Changing a nanobody against a bacterial GST N-terminal domain protein

The target is a GST N-terminal domain-containing protein from a Parachlamydiales bacterium, and the sequence shown may be only one domain of it. The binder is a 123-residue nanobody, numbered sequentially rather than by an antibody scheme.

Target: MRWLSFFLAALFPFGGTLSLAATGGALNPSIETPVLTLYYAPWCYYSHKVLNYLDRIHKRVPLKDIQNPLYKEELIRLGGKRQIPCLIINQEALYESNEIIAWLSQHQDLLEDRYDTERT

Starting binder: QVQLQESGGGLVQAGGSLRLTCALSERSSNIIQLGWFRQPPGKEREFVASLFLSDGATHYTDSVKGRFTISRDNAENTLYLQMNSLKTEDTAVYYCAAADIRYPGSFNPFAYWGQGTQVTVSS

The two are predicted to dock like this:
Amino acid sequence: MRWLSFFLAALFPFGGTLSLAATGGALNPSIETPVLTLYYAPWCYYSHKVLNYLDRIHKRVPLKDIQNPLYKEELIRLGGKRQIPCLIINQEALYESNEIIAWLSQHQDLLEDRYDTERT
Amino acid sequence: QVQLQESGGGLVQAGGSLRLTCALSERSSNIIQLGWFRQPPGKEREFVASLFLSDGATHYTDSVKGRFTISRDNAENTLYLQMNSLKTEDTAVYYCAAADIRYPGSFNPFAYWGQGTQVTVSS
């Protein structure tokens, strides 16, 4: 199913529960796939630790750049802190780059393959 | 303590090029990242480009990708921003900035800022 409706607005995964609430039903996720969003800033040293890790393992997660004030406000509401990086997992905030990396390393099978892995 | 000084701004026609220079007053082992920000007229300061000192990795805001190149000269302790294919939307005061590993700041880790240099792109 096209993740694009959420990459148009917010696409990925979608465990059977979450994506459909946002998109109106075009998604066909595994029922156990969490909704993941990584809030980051392009200048943030610790954000890039997480992004570089994802690149190294050839995986990706949906990203929200907090330069967009709507995403900044979303993060503060969901996580309660003015801090990046933050991985939102089904509405729960996980802060600290090392903790985020540890979670991602333990759940690699829940992550999408990198879209551009075909380009070598 | 570390001081940043920008130069190279000015008036340029759309489609033209400028090269901004930022001199750093000293080397510091605590500086981990250098960057360029800009403040368009009537808008908030926004990120343009950054360079990590550890591995040389660069990152750009989408609107400048392919047109701007950040680089540095380690021997001269100087940061550059090469701006090609300039557009009127690139009109702004441009600031160089440096991030100190001791002050990681949640949303704004850049502790040191230059005074800014005006770039005006005419149509």

The site on the target includes loop residues Pro42 to Cys44, Ile66, Gln67 and Lys81 to Ile84, and helical residues Tyr45, Tyr46, His48, Asn52, Lys72, Leu75 and Ile76. All structures and binding outcomes here are predictions from a modeled interface, not measurements. Each round changes the baseline, the best design so far.

Round 1 makes P104A in CDR3, where the proline grazes target Tyr46. Predicted binding is essentially unaffected. Alanine rests against target Tyr45 and Tyr46, and binder Gln33 now leans on target Trp43, but these contacts bring no clear gain. The baseline keeps proline.

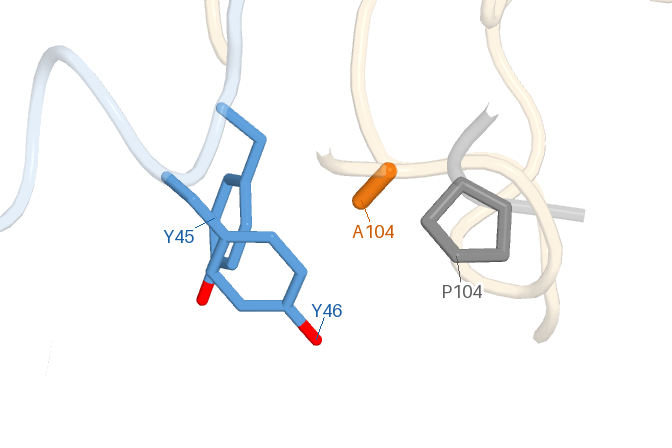
P104A beside target Tyr45 and Tyr46, with the old side chain gray, the new one orange and target residues blue. In every panel, a dashed line is a polar contact in that particular model; the text goes by what most predictions agree on, which may be fewer bonds.

Round 2 makes F107R. This CDR3 phenylalanine nestles among target Ile66, Lys72, Leu75, Ile76, Arg82, Gln83 and Ile84. The change is expected to weaken binding greatly, and no reliable pose emerges. A positive charge probably suits neither the hydrophobic side chains nor the lysine and arginine around it.

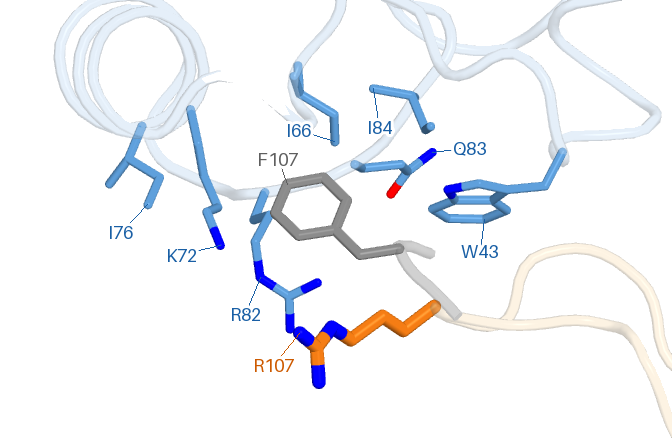
F107R with target Ile66, Lys72, Ile76, Arg82 and Ile84.

Round 3 makes P109V, replacing a CDR3 proline that lies against target Trp43. The complex is predicted to form far less readily, and its arrangement is uncertain. Valine is also nonpolar, so the loss may lie in proline's ring, which stacks well on aromatics and restrains the loop.

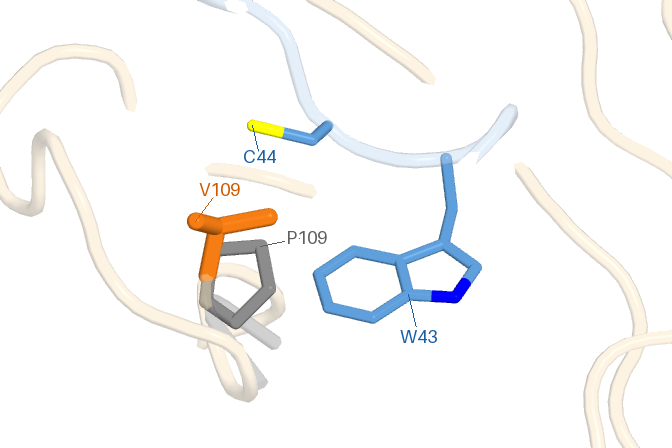
P109V with target Trp43 and Cys44.

Round 4 makes F107V, again removing the ring from the target's pocket around Ile66 and Ile84. The prediction is a large setback, with no dependable pose. Valine is hydrophobic but probably too short to fill the space.

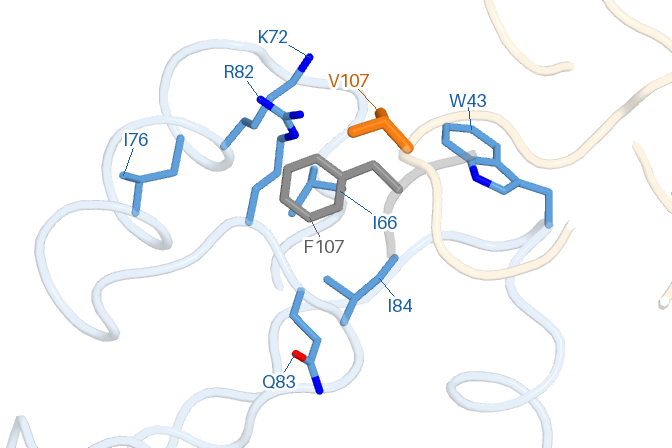
F107V with target Ile66, Lys72, Ile76, Arg82 and Ile84.

Round 5 makes F107Y, adding a hydroxyl to the ring in that pocket. Predicted binding suffers, though less than with valine, and the binder cannot be placed with confidence. The ring may preserve some fit, while the hydroxyl may lack room or a hydrogen-bond partner.

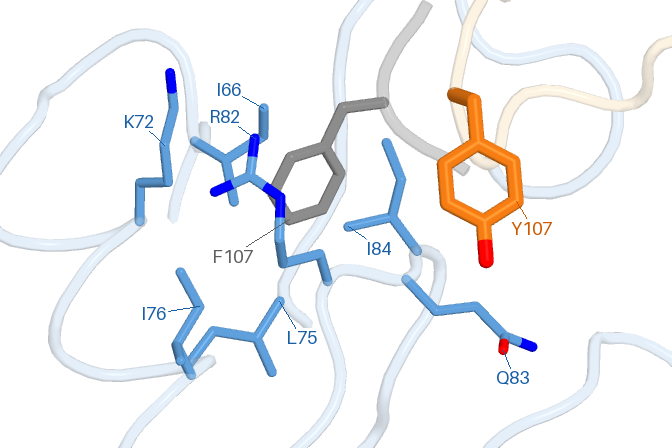
F107Y laid onto the earlier design's pose, with target Ile66, Leu75, Ile76 and Ile84.

Round 6 makes F107E, putting an acid in place of the same ring, near target Lys72 and Arg82. The model suggests weaker binding and gives no trustworthy pose. Those positive neighbors might explain why glutamate costs less than arginine, but it appears unable to replace the nonpolar packing. The baseline remains the starting design.

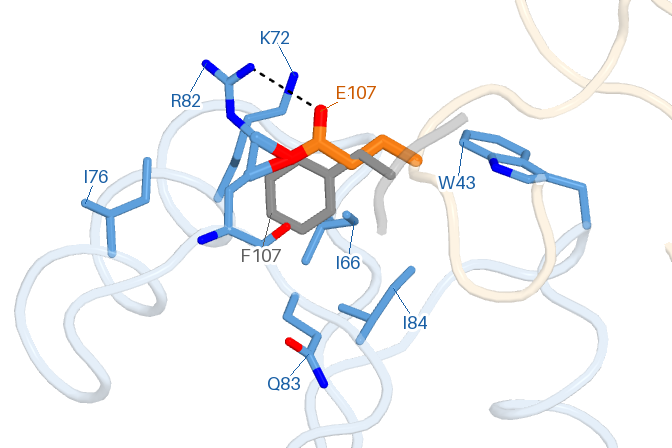
F107E with target Ile66, Lys72, Ile76, Arg82 and Ile84.

Round 7 makes Q33T in CDR1, where glutamine hydrogen-bonds to the backbone of target Trp43. The complex is predicted to form more readily. Threonine keeps the bond and also presses against the tryptophan, as binder Ser50 and Phe52 now do. Binder Phe47 trades its backbone hydrogen bond to target Gln67 for packing. The shorter side chain plausibly lets the binder settle closer around Trp43. Q33T enters the baseline, and later rounds start from its contacts.

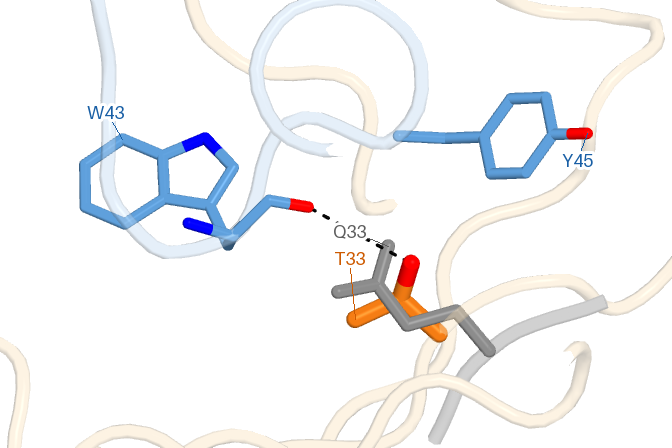
Q33T with target Trp43 and Tyr45.

Round 8 makes S106L in CDR3, where serine now only brushes target Arg82 and Ile84. In the model, this is a neutral change. Leucine makes equally faint contact, and binder His59 loses its packing on target Pro42. The extra bulk seems to find nothing to fill, and serine stays.

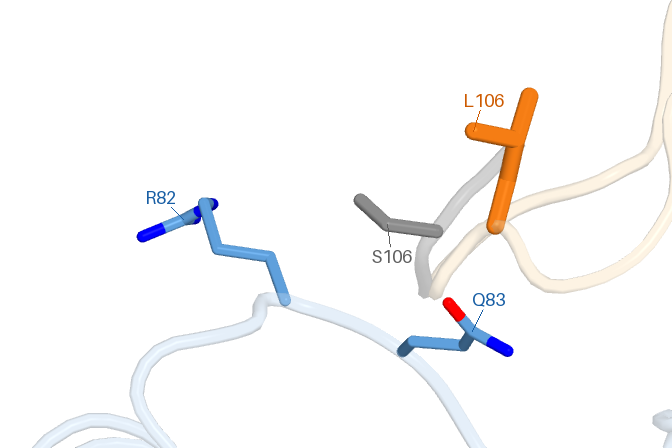
S106L with target Arg82 and Gln83.

Round 9 makes F52L, replacing a CDR2 ring that spans target Trp43, Cys44, Tyr45 and His48. Predicted binding suffers badly, and no pose is convincing. This largely aromatic patch probably needs a broad, flat partner, which branched leucine cannot supply.

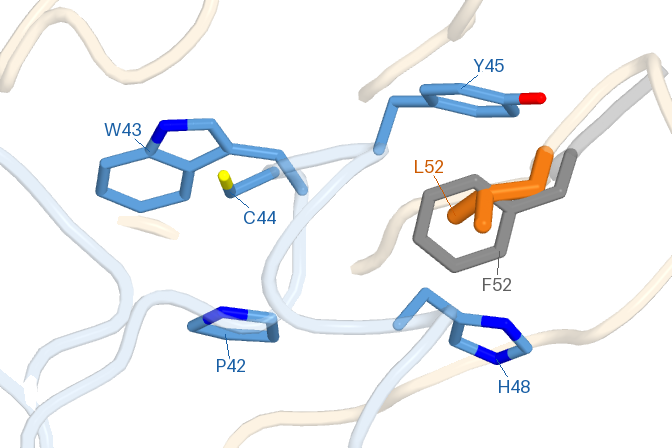
F52L with target Trp43, Cys44, Tyr45 and His48.

Round 10 makes H59L in CDR2, where histidine rests on target Pro42. Binding is expected to stay about the same. Leucine rests on the same proline, suggesting that this contact needs only modest bulk. The baseline keeps histidine.

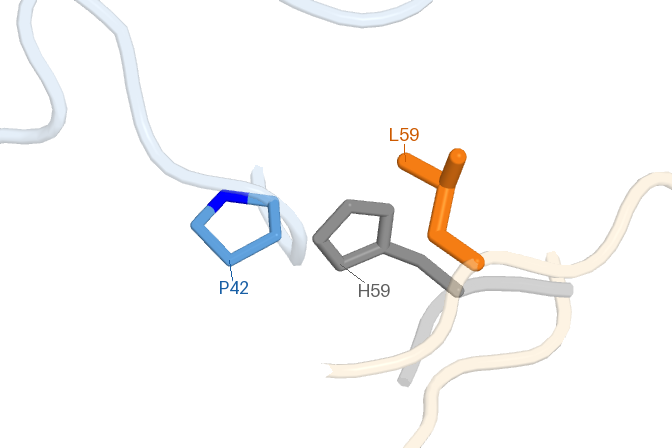
H59L with target Pro42.

Round 11 makes D55H. This CDR2 aspartate hydrogen-bonds to target His48 and Asn52 and lies against His48. The complex is predicted to form much less readily. Histidine loses both bonds and merely skims target Tyr45, while binder His59 slips off target Pro42. The ring probably cannot mimic a compact, charged acceptor.

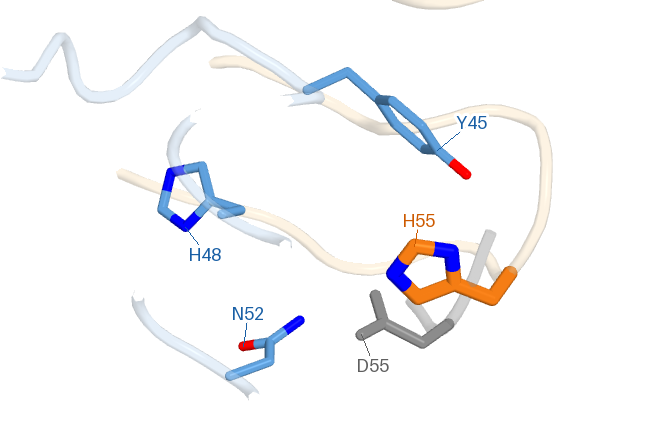
D55H with target Tyr45, His48 and Asn52.

Round 12 makes S50W in CDR2, where serine hydrogen-bonds to the backbone of target Pro42 and touches Trp43. The computed result is a large setback. Tryptophan retains a backbone bond and contacts both residues, but binder Phe47 loses its packing on target Pro42 and Gln67, and binder His59 also leaves Pro42. The large ring seems to crowd its neighbors off the target.

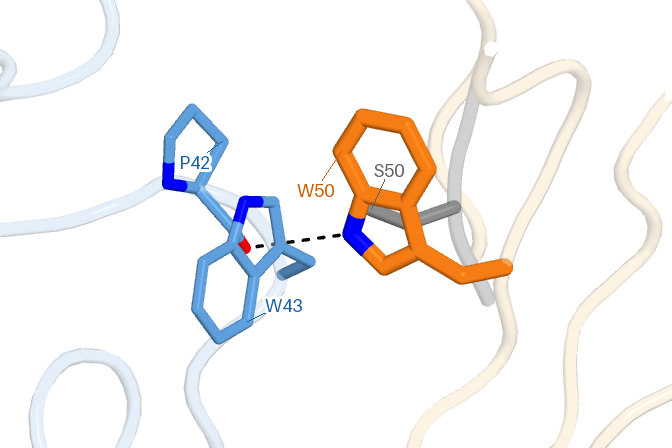
S50W with target Pro42 and Trp43.

Round 13 makes F52S, removing the ring that covers target Trp43 to Tyr45 and His48. Predicted binding falls sharply, with no well-defined pose. As with leucine, the likely cause is the missing aromatic face.

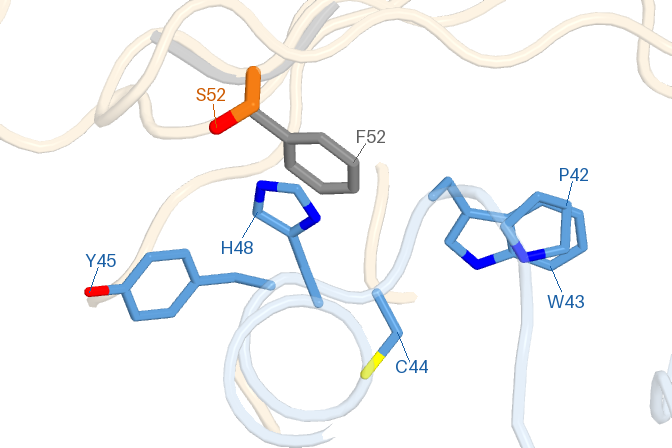
F52S laid onto the earlier design's pose, with target Trp43, Cys44, Tyr45 and His48.

Round 14 makes D55N, turning the acid that bonds to target His48 and Asn52 into an amide. Binding is expected to weaken. Asparagine holds no lasting contact with the target despite its similar shape, so the charge or the paired acceptor oxygens probably matter.

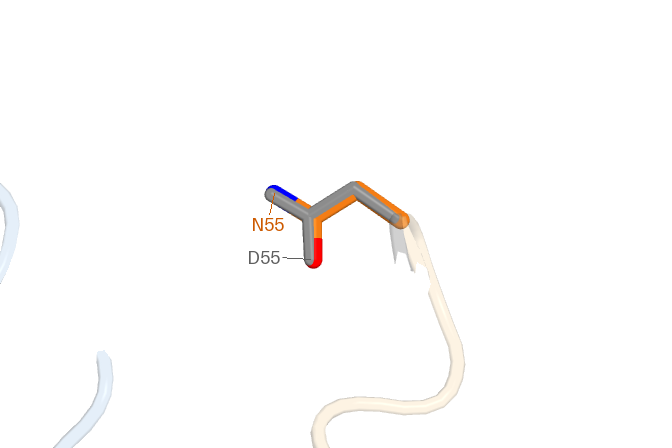
D55N with the old binder laid onto the new pose, and no target residue close enough to be drawn.

Round 15 makes A57H in CDR2, where alanine lightly touches target His48. The complex is predicted to form less readily. The new ring sits against His48, but binder Phe47 loses its packing on target Gln67. The added bulk may shift the binder, costing more than it gains.

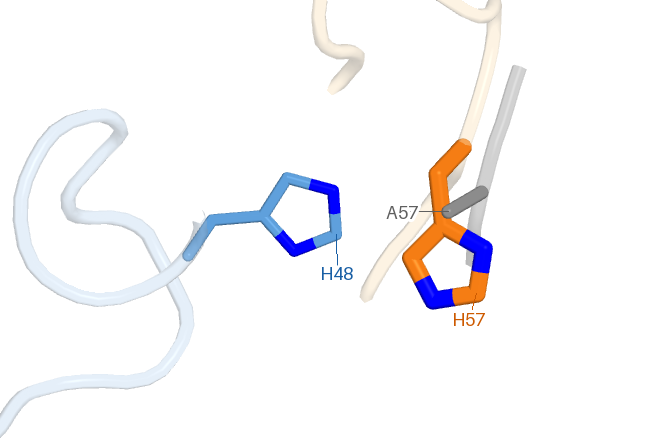
A57H with target His48.

Round 16 makes F110Y in CDR3, where phenylalanine lies against target Trp43. The prediction is a major setback, and the pose is unresolved. Contacts cannot show why, though the hydroxyl may fit poorly in the nonpolar cluster around the tryptophan. The baseline still carries only Q33T.

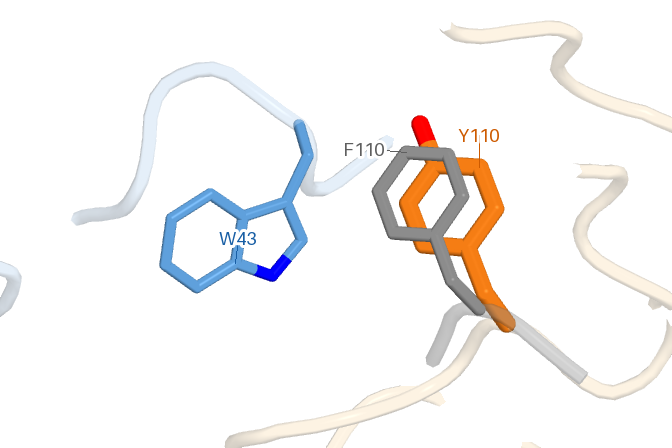
F110Y with target Trp43.

Round 17 makes P104A on that baseline, where the CDR3 proline has no persistent target contact. Predicted binding improves greatly, and P104A is kept. Alanine packs against target Tyr46, and removing proline may let the loop adjust. Yet alanine also reached Tyr46 in round 1, so that contact alone does not explain the gain. The benefit appears to depend on binder Thr33, the only difference between the two backgrounds.

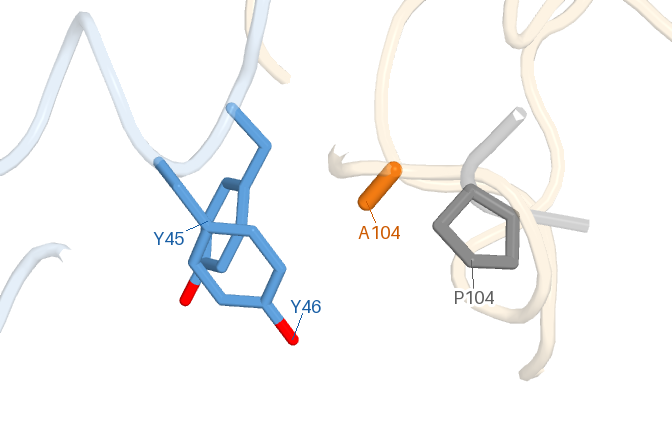
P104A with target Tyr45 and Tyr46.

The best design overall is Q33T/P104A, with a confidently modeled interface and far better predicted binding than the start.

Final binder: QVQLQESGGGLVQAGGSLRLTCALSERSSNIITLGWFRQPPGKEREFVASLFLSDGATHYTDSVKGRFTISRDNAENTLYLQMNSLKTEDTAVYYCAAADIRYAGSFNPFAYWGQGTQVTVSS

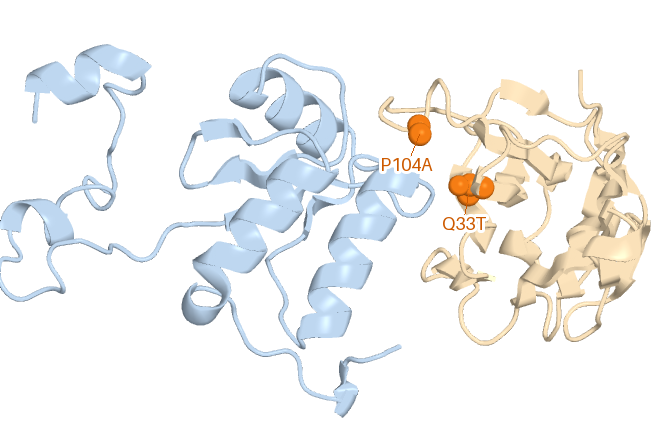
The final complex, with the target pale blue, the binder pale orange and the side chains changed by Q33T/P104A as orange spheres.

The predictions favor a binder that closely surrounds target Trp43. Binder Pro109 and Phe110 supply nonpolar rings there, along with the untested framework residues Phe37 and Phe47, while small polar side chains at 33 and 50 bond to the target's backbone. The target's pocket around Ile66 and Ile84 prefers phenylalanine at binder position 107, its Trp43 to His48 patch prefers an aromatic ring at 52, and its His48 and Asn52 prefer aspartate at 55. Alanine at binder position 104 suits target Tyr46 and helps when paired with Thr33. Binder positions 59 and 106 tolerate leucine without gain.

The predictions argue against added bulk at binder positions 50 and 57, a hydroxyl on the rings at 107 and 110, a charge or a short side chain at 107, and loss of the ring at 52 or 109 or the acid at 55.